A phenylalanine on one strand of LSm8, the U6 snRNA-associated Sm-like protein from Apicomplexa, is the landmark of the site considered here. Its aromatic ring lies near an arginine, a second phenylalanine and a patch of valines, and an 89-residue minibinder is modelled against this surface. All structures and outcomes below are computed rather than measured, so every effect on binding is a prediction.

Target sequence: MAPSLEQFIECQVCVVTVDGRVFVGFLKGFDQLTNLVLYSCVERVFQKGAAFEELPLGIYLIRGDNM

Starting binder sequence: ESVKEKAEKYKDKFIDIVEELDDEDEETYKEKAEEAEKLADEMEEELEEKLKKSKIPIIFAGNFKKPKNKYKALALALADIAIDLILNQ

In silico complex, binder last:
């Protein structure tokens, strides 16, 4: 278990995946493969110009291999 | 020029880099990586005090064997930092 992620349990984190998605949520848990469970999770969808979107996901699993 | 306006410009520039890295092969990513690093330094210098208030840690999830994907993820993280500045003013 990587010690750095343990310090972020129950903290808000920003997760950037290899497929280019951005998630913001509170870290509920993780494992050695860096599979992450977030709660109160949103996906931020960036666009040039004025607005970006936040898509509510609630409880969301982010796979460590980011398939 | 306000902090919000500056942050919007940085956000757009980082998104430009993301889009260009999506379209380019592995051999051209180094030019975009250097551009992203230079832009990040500029943002830090220009907005240093506002950036010190950001406390959201960034986690990179996935297999980043290809260096292009790593630099794309960095540019996305920097764009999100700029967006947080826009939202927090």
């Amino acid at each position: 278990m990587a010690p750095s992620l343990e310090q972020f349990i129950e903290c808000q984190v920003c997760v950037v995946t290899v497929d280019g998605r951005v998630f913001v949520g509170f870290l509920k848990g993780f494992d050695q493969l860096t599979n992450l469970v977030l709660y109160s999770c949103v996906e931020r969808v960036f666009q040039k110009g004025a607005a970006f979107e936040e898509l509510p996901l609630g409880i969301y699993l982010i796979r460590g291999d980011n398939m | 020029e306000s902090v919000k306006e500056k942050a919007e410009k940085y956000k757009d520039k980082f998104i430009d880099i993301v889009e260009e890295l999506d379209d380019e092969d592995e051999e051209t990513y180094k030019e975009k990586a250097e551009e992203a690093e230079k832009l990040a330094d500029e943002m830090e210098e220009e907005l240093e005090e506002k950036l010190k208030k950001s406390k959201i840690p960034i986690i990179f999830a996935g297999n980043f064997k290809k260096p292009k994907n790593k630099y794309k993820a960095l540019a996305l993280a920097l764009a999100d930092i700029a967006i947080d500045l826009i939202l927090n003013q």

The starting binder engages the target in three ways. Its strand and the adjoining loop pair with the backbone of target Cys14, Val16 and Val18. Its third helix lies across target Val22, Arg44, Phe46 and Phe52, and its first helix meets the stretch from Phe46 to Gly49. Each variant is made from the running best and compared with it, and only improvements are carried forward.

## Variant 1: D12H and I59Y

Together, D12H and I59Y are predicted to be strongly deleterious. Binder Asp12 originally meets target Lys48 and Gly49, while Ile59, on the strand, nestles against target Leu5, Val13 and Val15. The variant cannot be placed reliably on the target. Tyrosine may be too bulky for that aliphatic niche, but the two mutations cannot be separated.

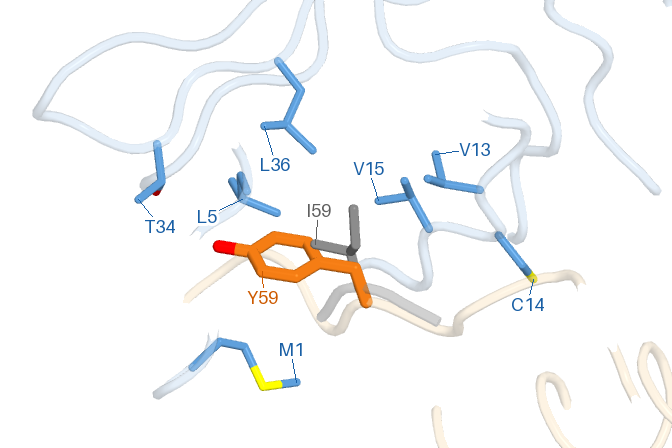
I59Y near target Leu5, Val13 and Val15, with the old side chain in gray, the new one in orange and target residues in blue. The close-ups each come from a single predicted structure, whose polar contacts are dashed; the discussion ignores those that don't recur across predictions.

## Variant 2: N69D and I83V

The variant with N69D and I83V outperforms the start in silico and becomes the running best. Both lie in the binder's third helix. Position 69 still touches target Val18, while Val83 keeps target Phe46 and Phe52 and adds Arg44. A smaller side chain may seat the helix better, though either mutation could be responsible.

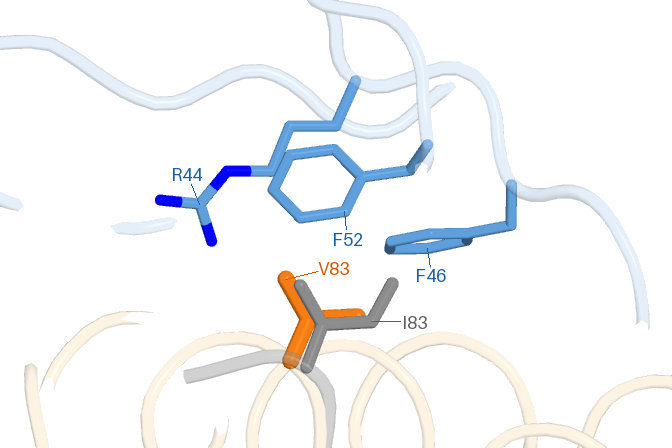
I83V beside target Arg44, Phe46 and Phe52.

## Variant 3: F60L and A61Q

Combining F60L and A61Q gives a poorer predicted binder. On the binder strand, Leu60 still touches target Val16, and Gln61 preserves the pairing while adding a hydrogen bond to the backbone of target Thr34. The contacts show no obvious loss, though giving up the aromatic ring or burying a polar amide could carry a cost.

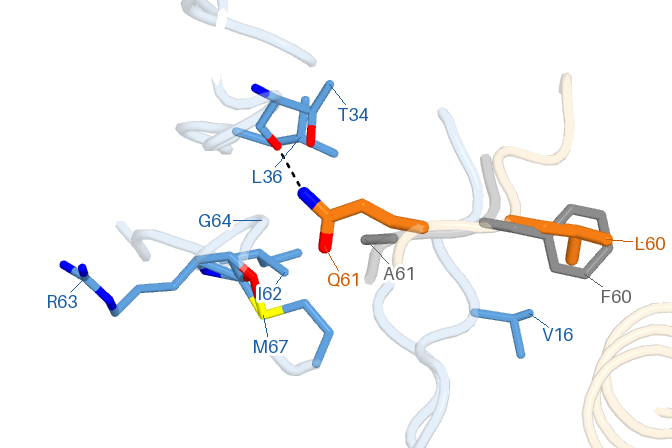
F60L and A61Q with target residues including Val16, Thr34 and Leu36.

## Variant 4: A61L

A61L is predicted to be neutral and is not retained. The leucine maintains the strand pairing and reaches target Val15, Thr34, Leu36, Ile62 and Gly64. Meanwhile, binder Pro57 loses target Val13 and binder Phe64 loses target Thr17, which may offset the added burial.

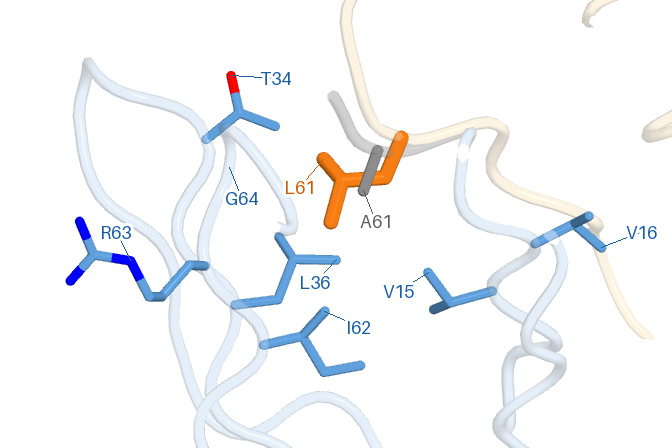
A61L among target Val15, Thr34, Leu36 and Ile62.

## Variant 5: P57V

With P57V, the binder underperforms in silico. Like the proline, this loop valine touches target Phe8 and Val13 and pairs with Cys14, which binder Ile58 now also contacts. These contacts do not explain the decline; proline's rigidity may help organize the entry to the strand.

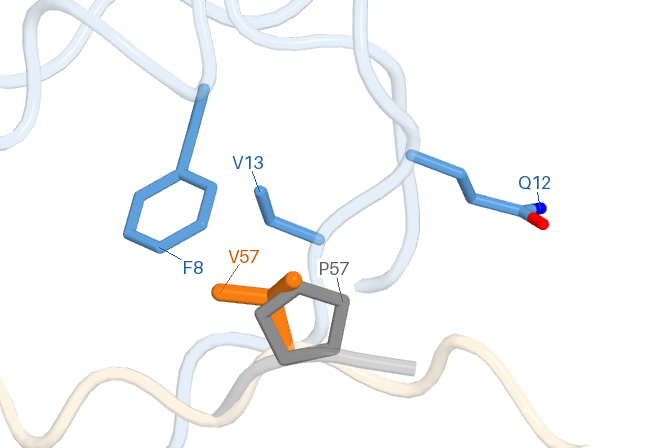
P57V next to target Phe8, Gln12 and Val13.

## Variant 6: L87F

L87F is predicted to be deleterious. Either side chain, near the end of the third helix, rests against target Phe52, but binder Ala79 now loses target Phe46. The larger ring may nudge the helix away from its seat.

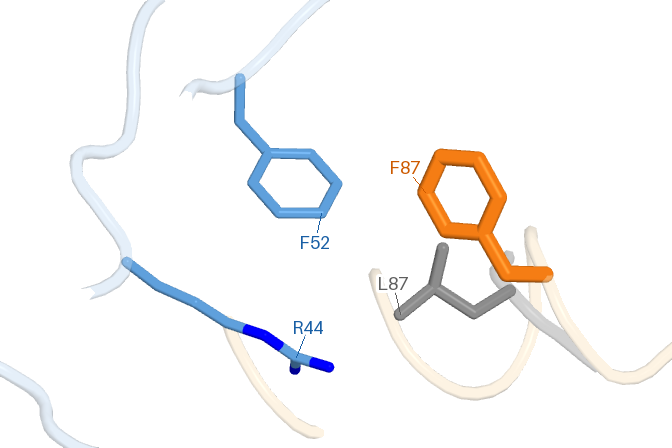
L87F with target Arg44 and Phe52.

## Variant 7: D80S

D80S yields a better predicted binder and is carried forward. In the third helix, Asp80 forms a salt bridge with target Arg44 but also presses its charge against target Cys14, Val22 and Phe46. Serine hydrogen-bonds to Arg44 instead, plausibly avoiding the cost of stripping water from a carboxylate in nonpolar surroundings. The first helix also adjusts: binder Lys11 gains target Phe46, Glu19 replaces Asp16 against target Lys48, and binder Asp12 releases target Gly49.

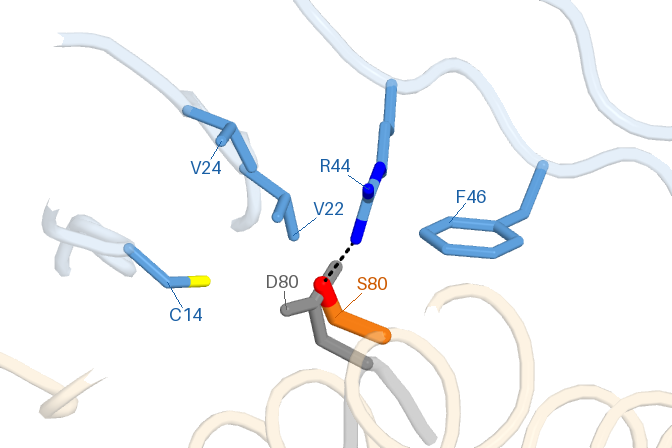
D80S amid target Cys14, Val22, Arg44 and Phe46.

## Variant 8: D84N

The predicted effect of D84N is neutral, so aspartate stays. This third-helix position exchanges its salt bridge to target Arg44 for a hydrogen bond, suggesting that an uncharged polar partner serves the arginine about as well.

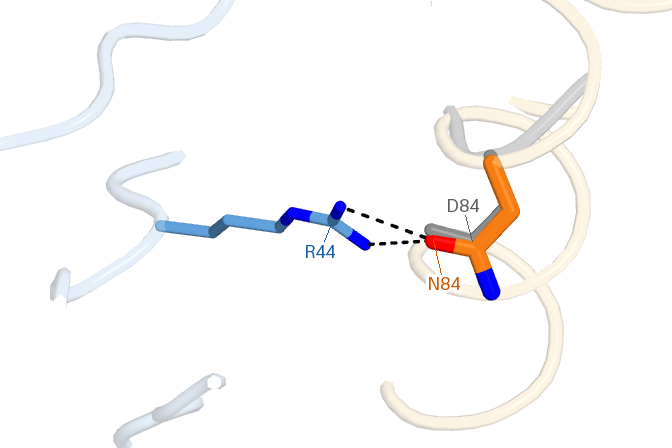
D84N facing target Arg44.

## Variant 9: D16S, F60H, L76A and L87F

The combination of D16S, F60H, L76A and L87F severely underperforms in silico, and no trustworthy bound arrangement emerges. Beforehand, binder Asp16 only grazes target Lys48, whereas binder Phe60 and Leu76 both cover target Val16, and Leu87 meets target Phe52. Weakening that nonpolar cover is a plausible cause, although no single mutation can be blamed.

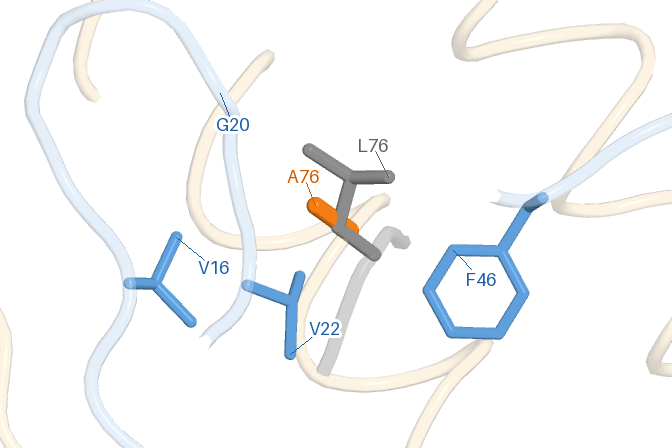
L76A near target Val16, Gly20, Val22 and Phe46.

## Variant 10: F60Y and N63D

F60Y with N63D leaves predicted binding essentially unchanged, and neither is kept. Tyrosine preserves the strand's aromatic contact with target Val16, and binder loop position 63 remains at the fringe of target Val18. The added hydroxyl appears to be tolerated.

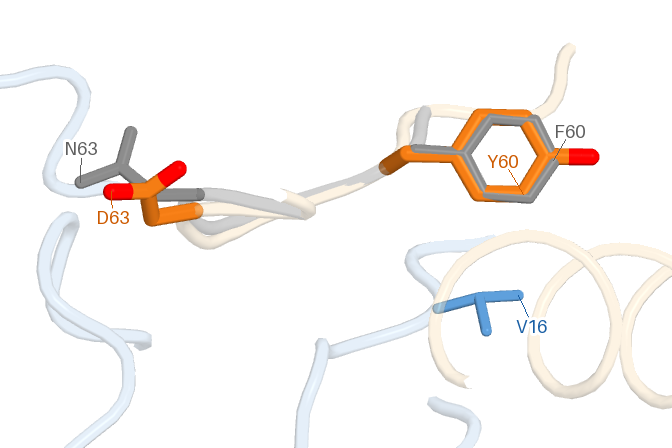
F60Y and N63D shown with target Val16.

## Variant 11: D12N

D12N performs on a par with the running best in silico and is set aside. By now this first-helix position has no persistent contact with the target, and asparagine creates none, consistent with its charge mattering little.

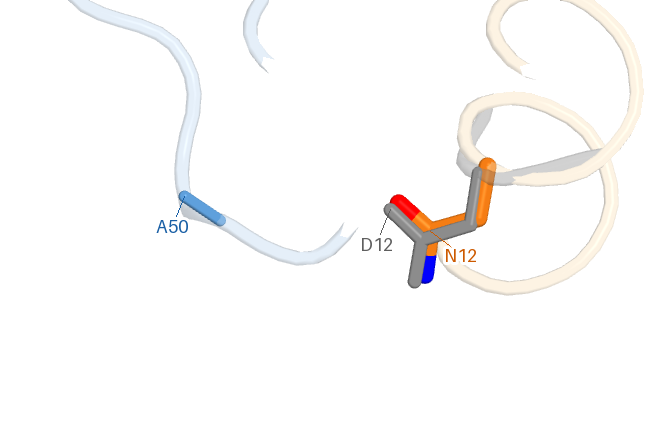
D12N in the vicinity of target Ala50.

## Variant 12: F60A

The F60A variant is a poorer predicted binder. Where phenylalanine lies against target Val16, alanine scarcely reaches it. This single mutation suggests that the binder strand relies on side-chain coverage as well as backbone pairing, in keeping with the tolerance of tyrosine here.

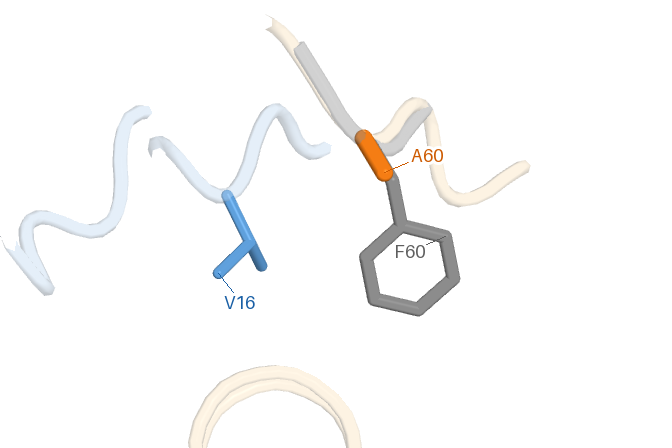
F60A opposite target Val16.

## Variant 13: L76H and D84E

Pairing L76H with D84E produces a far poorer predicted binder. Glu84 maintains the salt bridge to target Arg44. Binder His76, also in the third helix, hydrogen-bonds to the backbone of target Gly20 and touches Val22 and Phe46, but loses leucine's contact with Val16. A polar ring on the valine patch is the likelier culprit, though the longer glutamate may contribute.

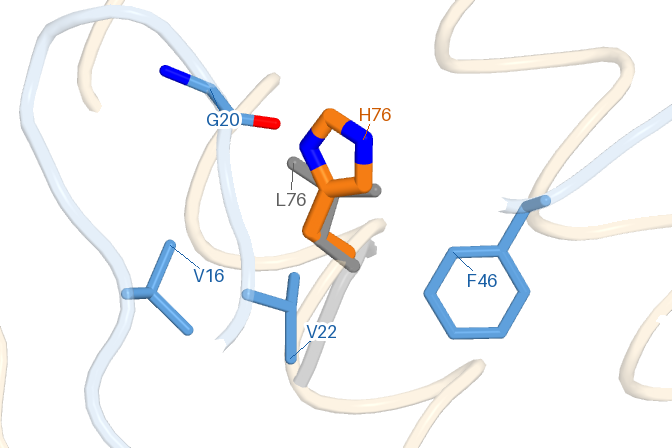
L76H against target Val16, Gly20, Val22 and Phe46.

## Variant 14: L76Q

On its own, L76Q underperforms in silico. Glutamine likewise bonds to the backbone of target Gly20 and keeps Val22 while giving up Val16. The new hydrogen bond apparently does not repay the loss of leucine's hydrophobic fit, a reading that also suits the variants containing alanine and histidine here.

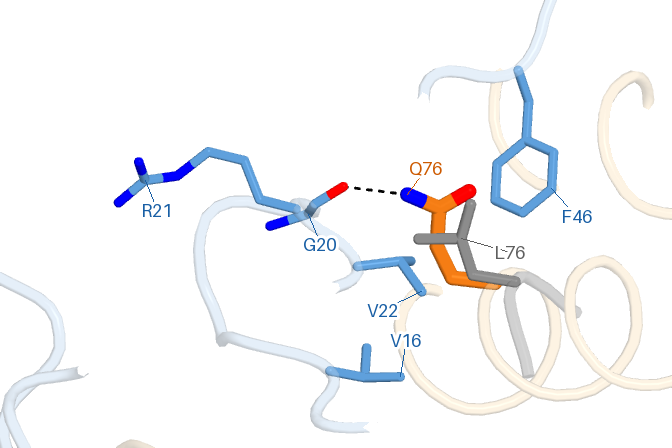
L76Q beside target Val16, Gly20 and Val22.

## Variant 15: N63D

Taken alone, N63D is predicted to be neutral and is not adopted. Both side chains merely brush target Val18 from the binder loop. This also makes it unlikely that N63D masks a substantial effect of F60Y in variant 10.

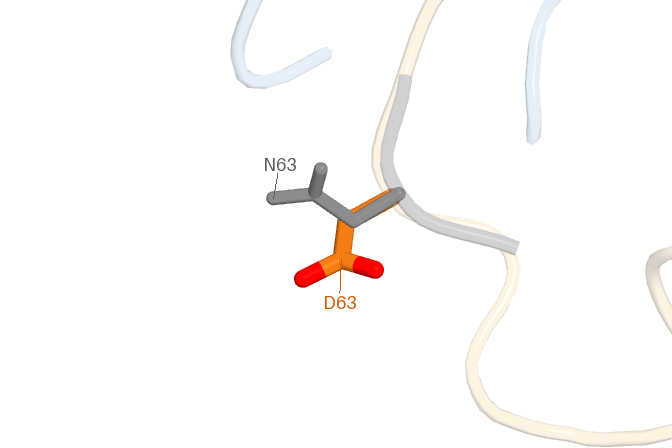
N63D, with no target residue close enough to be drawn.

## Variant 16: F64L and V83L

F64L and V83L are jointly predicted to be highly deleterious. In the binder loop, Leu64 keeps target Val18 but loses Thr17. Binder Leu83 still meets target Arg44, Phe46 and Phe52, while the first helix rearranges its contacts. Reduced loop coverage, crowding under the third helix, or both could be responsible.

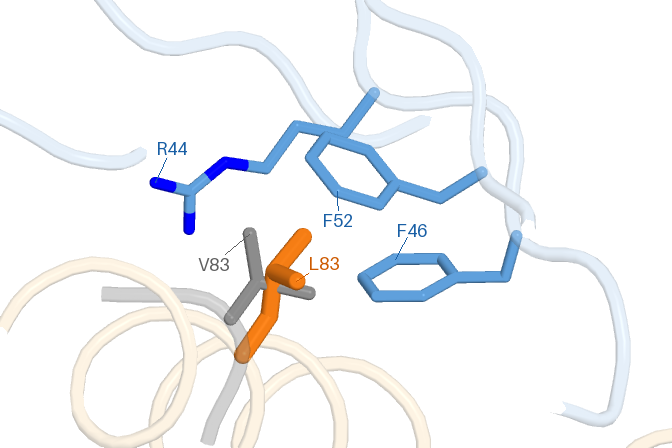
V83L among target Arg44, Phe46 and Phe52.

## Variant 17: I15V

I15V gives a comparable predicted binder, leaving the running best in place. The shorter first-helix side chain still reaches target Phe46, so the extra methyl group seems dispensable. New contacts from binder Leu76 to target Phe46 and from binder Ala61 to target Asn66 bring no evident advantage.

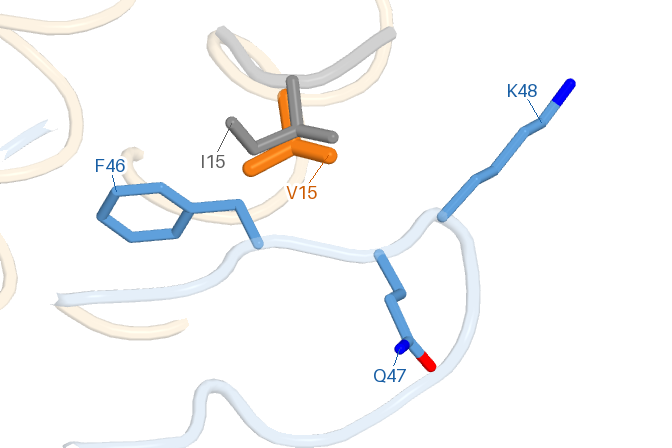
I15V alongside target Phe46, Gln47 and Lys48.

## Variant 18: I56F and L87Y

With I56F and L87Y, the binder underperforms by a wide margin in silico. Its loop Phe56 adds target Val24 to existing contacts with Gln12, Val13 and Cys14, and its Tyr87 stays on target Phe52. However, binder Ile58 loses target Cys14 and binder Val83 loses target Arg44. The larger rings may displace their neighbours, echoing L87F, although neither is isolated here.

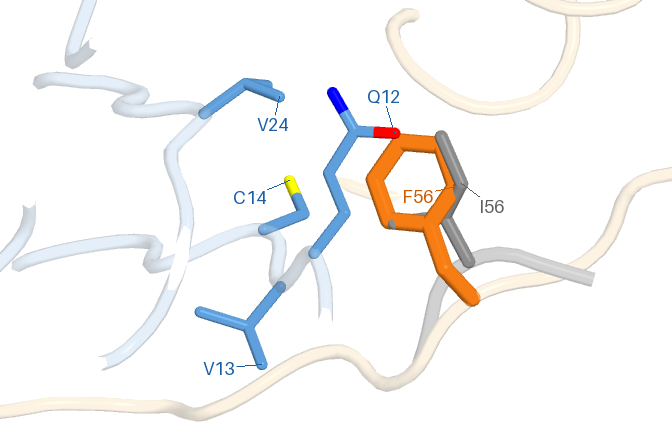
I56F near target Gln12, Val13, Cys14 and Val24.

## Variant 19: K11L, A40R, A61L and K66N

Collectively, K11L, A40R, A61L and K66N are predicted to be beneficial, and all are retained. In the first helix, Leu11 keeps target Phe46 and trades a hydrogen bond to the Ala50 backbone for nonpolar contact with Ala50 and Phe52. Binder positions 40 and 66 make no lasting target contact before or after.

The strand also shifts register. Binder Leu61 touches target Val16 but surrenders its backbone pairing, unlike in variant 4, and binder Pro57 takes over the contacts of Ile56. Either the shift or better coverage of the phenylalanines could explain the gain, which cannot be assigned to one mutation.

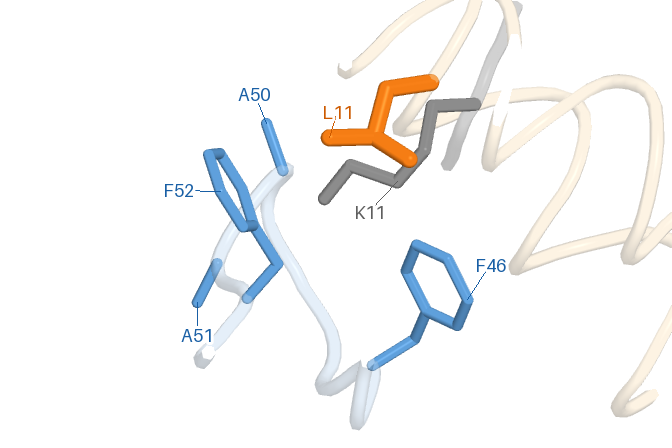
K11L with target Phe46, Ala50, Ala51 and Phe52.

## The resulting design and the target's preferences

Variant 19 is the best design overall and a far better predicted binder than the start, with a confidently modelled interface. It carries K11L, A40R, A61L, K66N, N69D, D80S and I83V.

Final binder sequence: ESVKEKAEKYLDKFIDIVEELDDEDEETYKEKAEEAEKLRDEMEEELEEKLKKSKIPIIFLGNFKNPKDKYKALALALASIAVDLILNQ

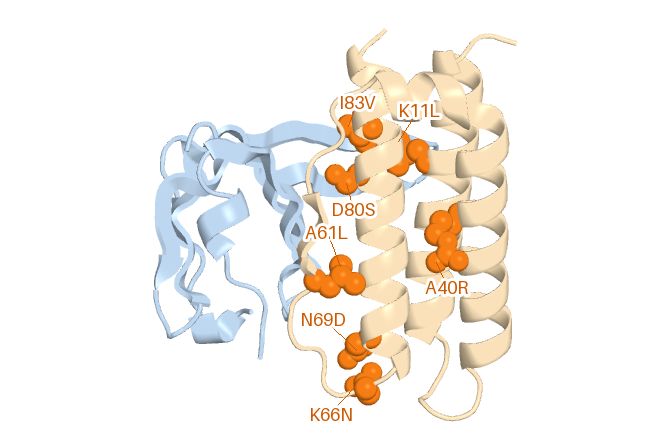
The final complex, with the target in pale blue, the binder in pale orange and side chains that differ from the start as orange spheres.

The predictions favor a binder strand paired with target Gln12, Cys14 and Val16, ultimately through binder Ile58, Phe60 and Gly62. Proline at binder position 57 and an aromatic ring at 60 are preferred, although both were examined before the register shift. Hydrophobic side chains carry much of the remaining interface: binder Phe64 and Leu76 cover the target's valines, while binder Leu11, Ile15, Val83 and Leu87 surround target Phe46 and Phe52. Target Arg44 is best served in these models by a small, uncharged serine at binder position 80 and an aspartate or asparagine at 84.

The predictions disfavor a buried carboxylate at binder position 80, polar replacements at 76, truncation at 60 and aromatic rings at 87. Larger residues at 56, 59 and 83 and a smaller one at 64 are also suspect, though only from combined mutations. Across this site, the models favor nonpolar side chains of fitting size, and an extra contact or hydrogen bond does not by itself improve predicted binding.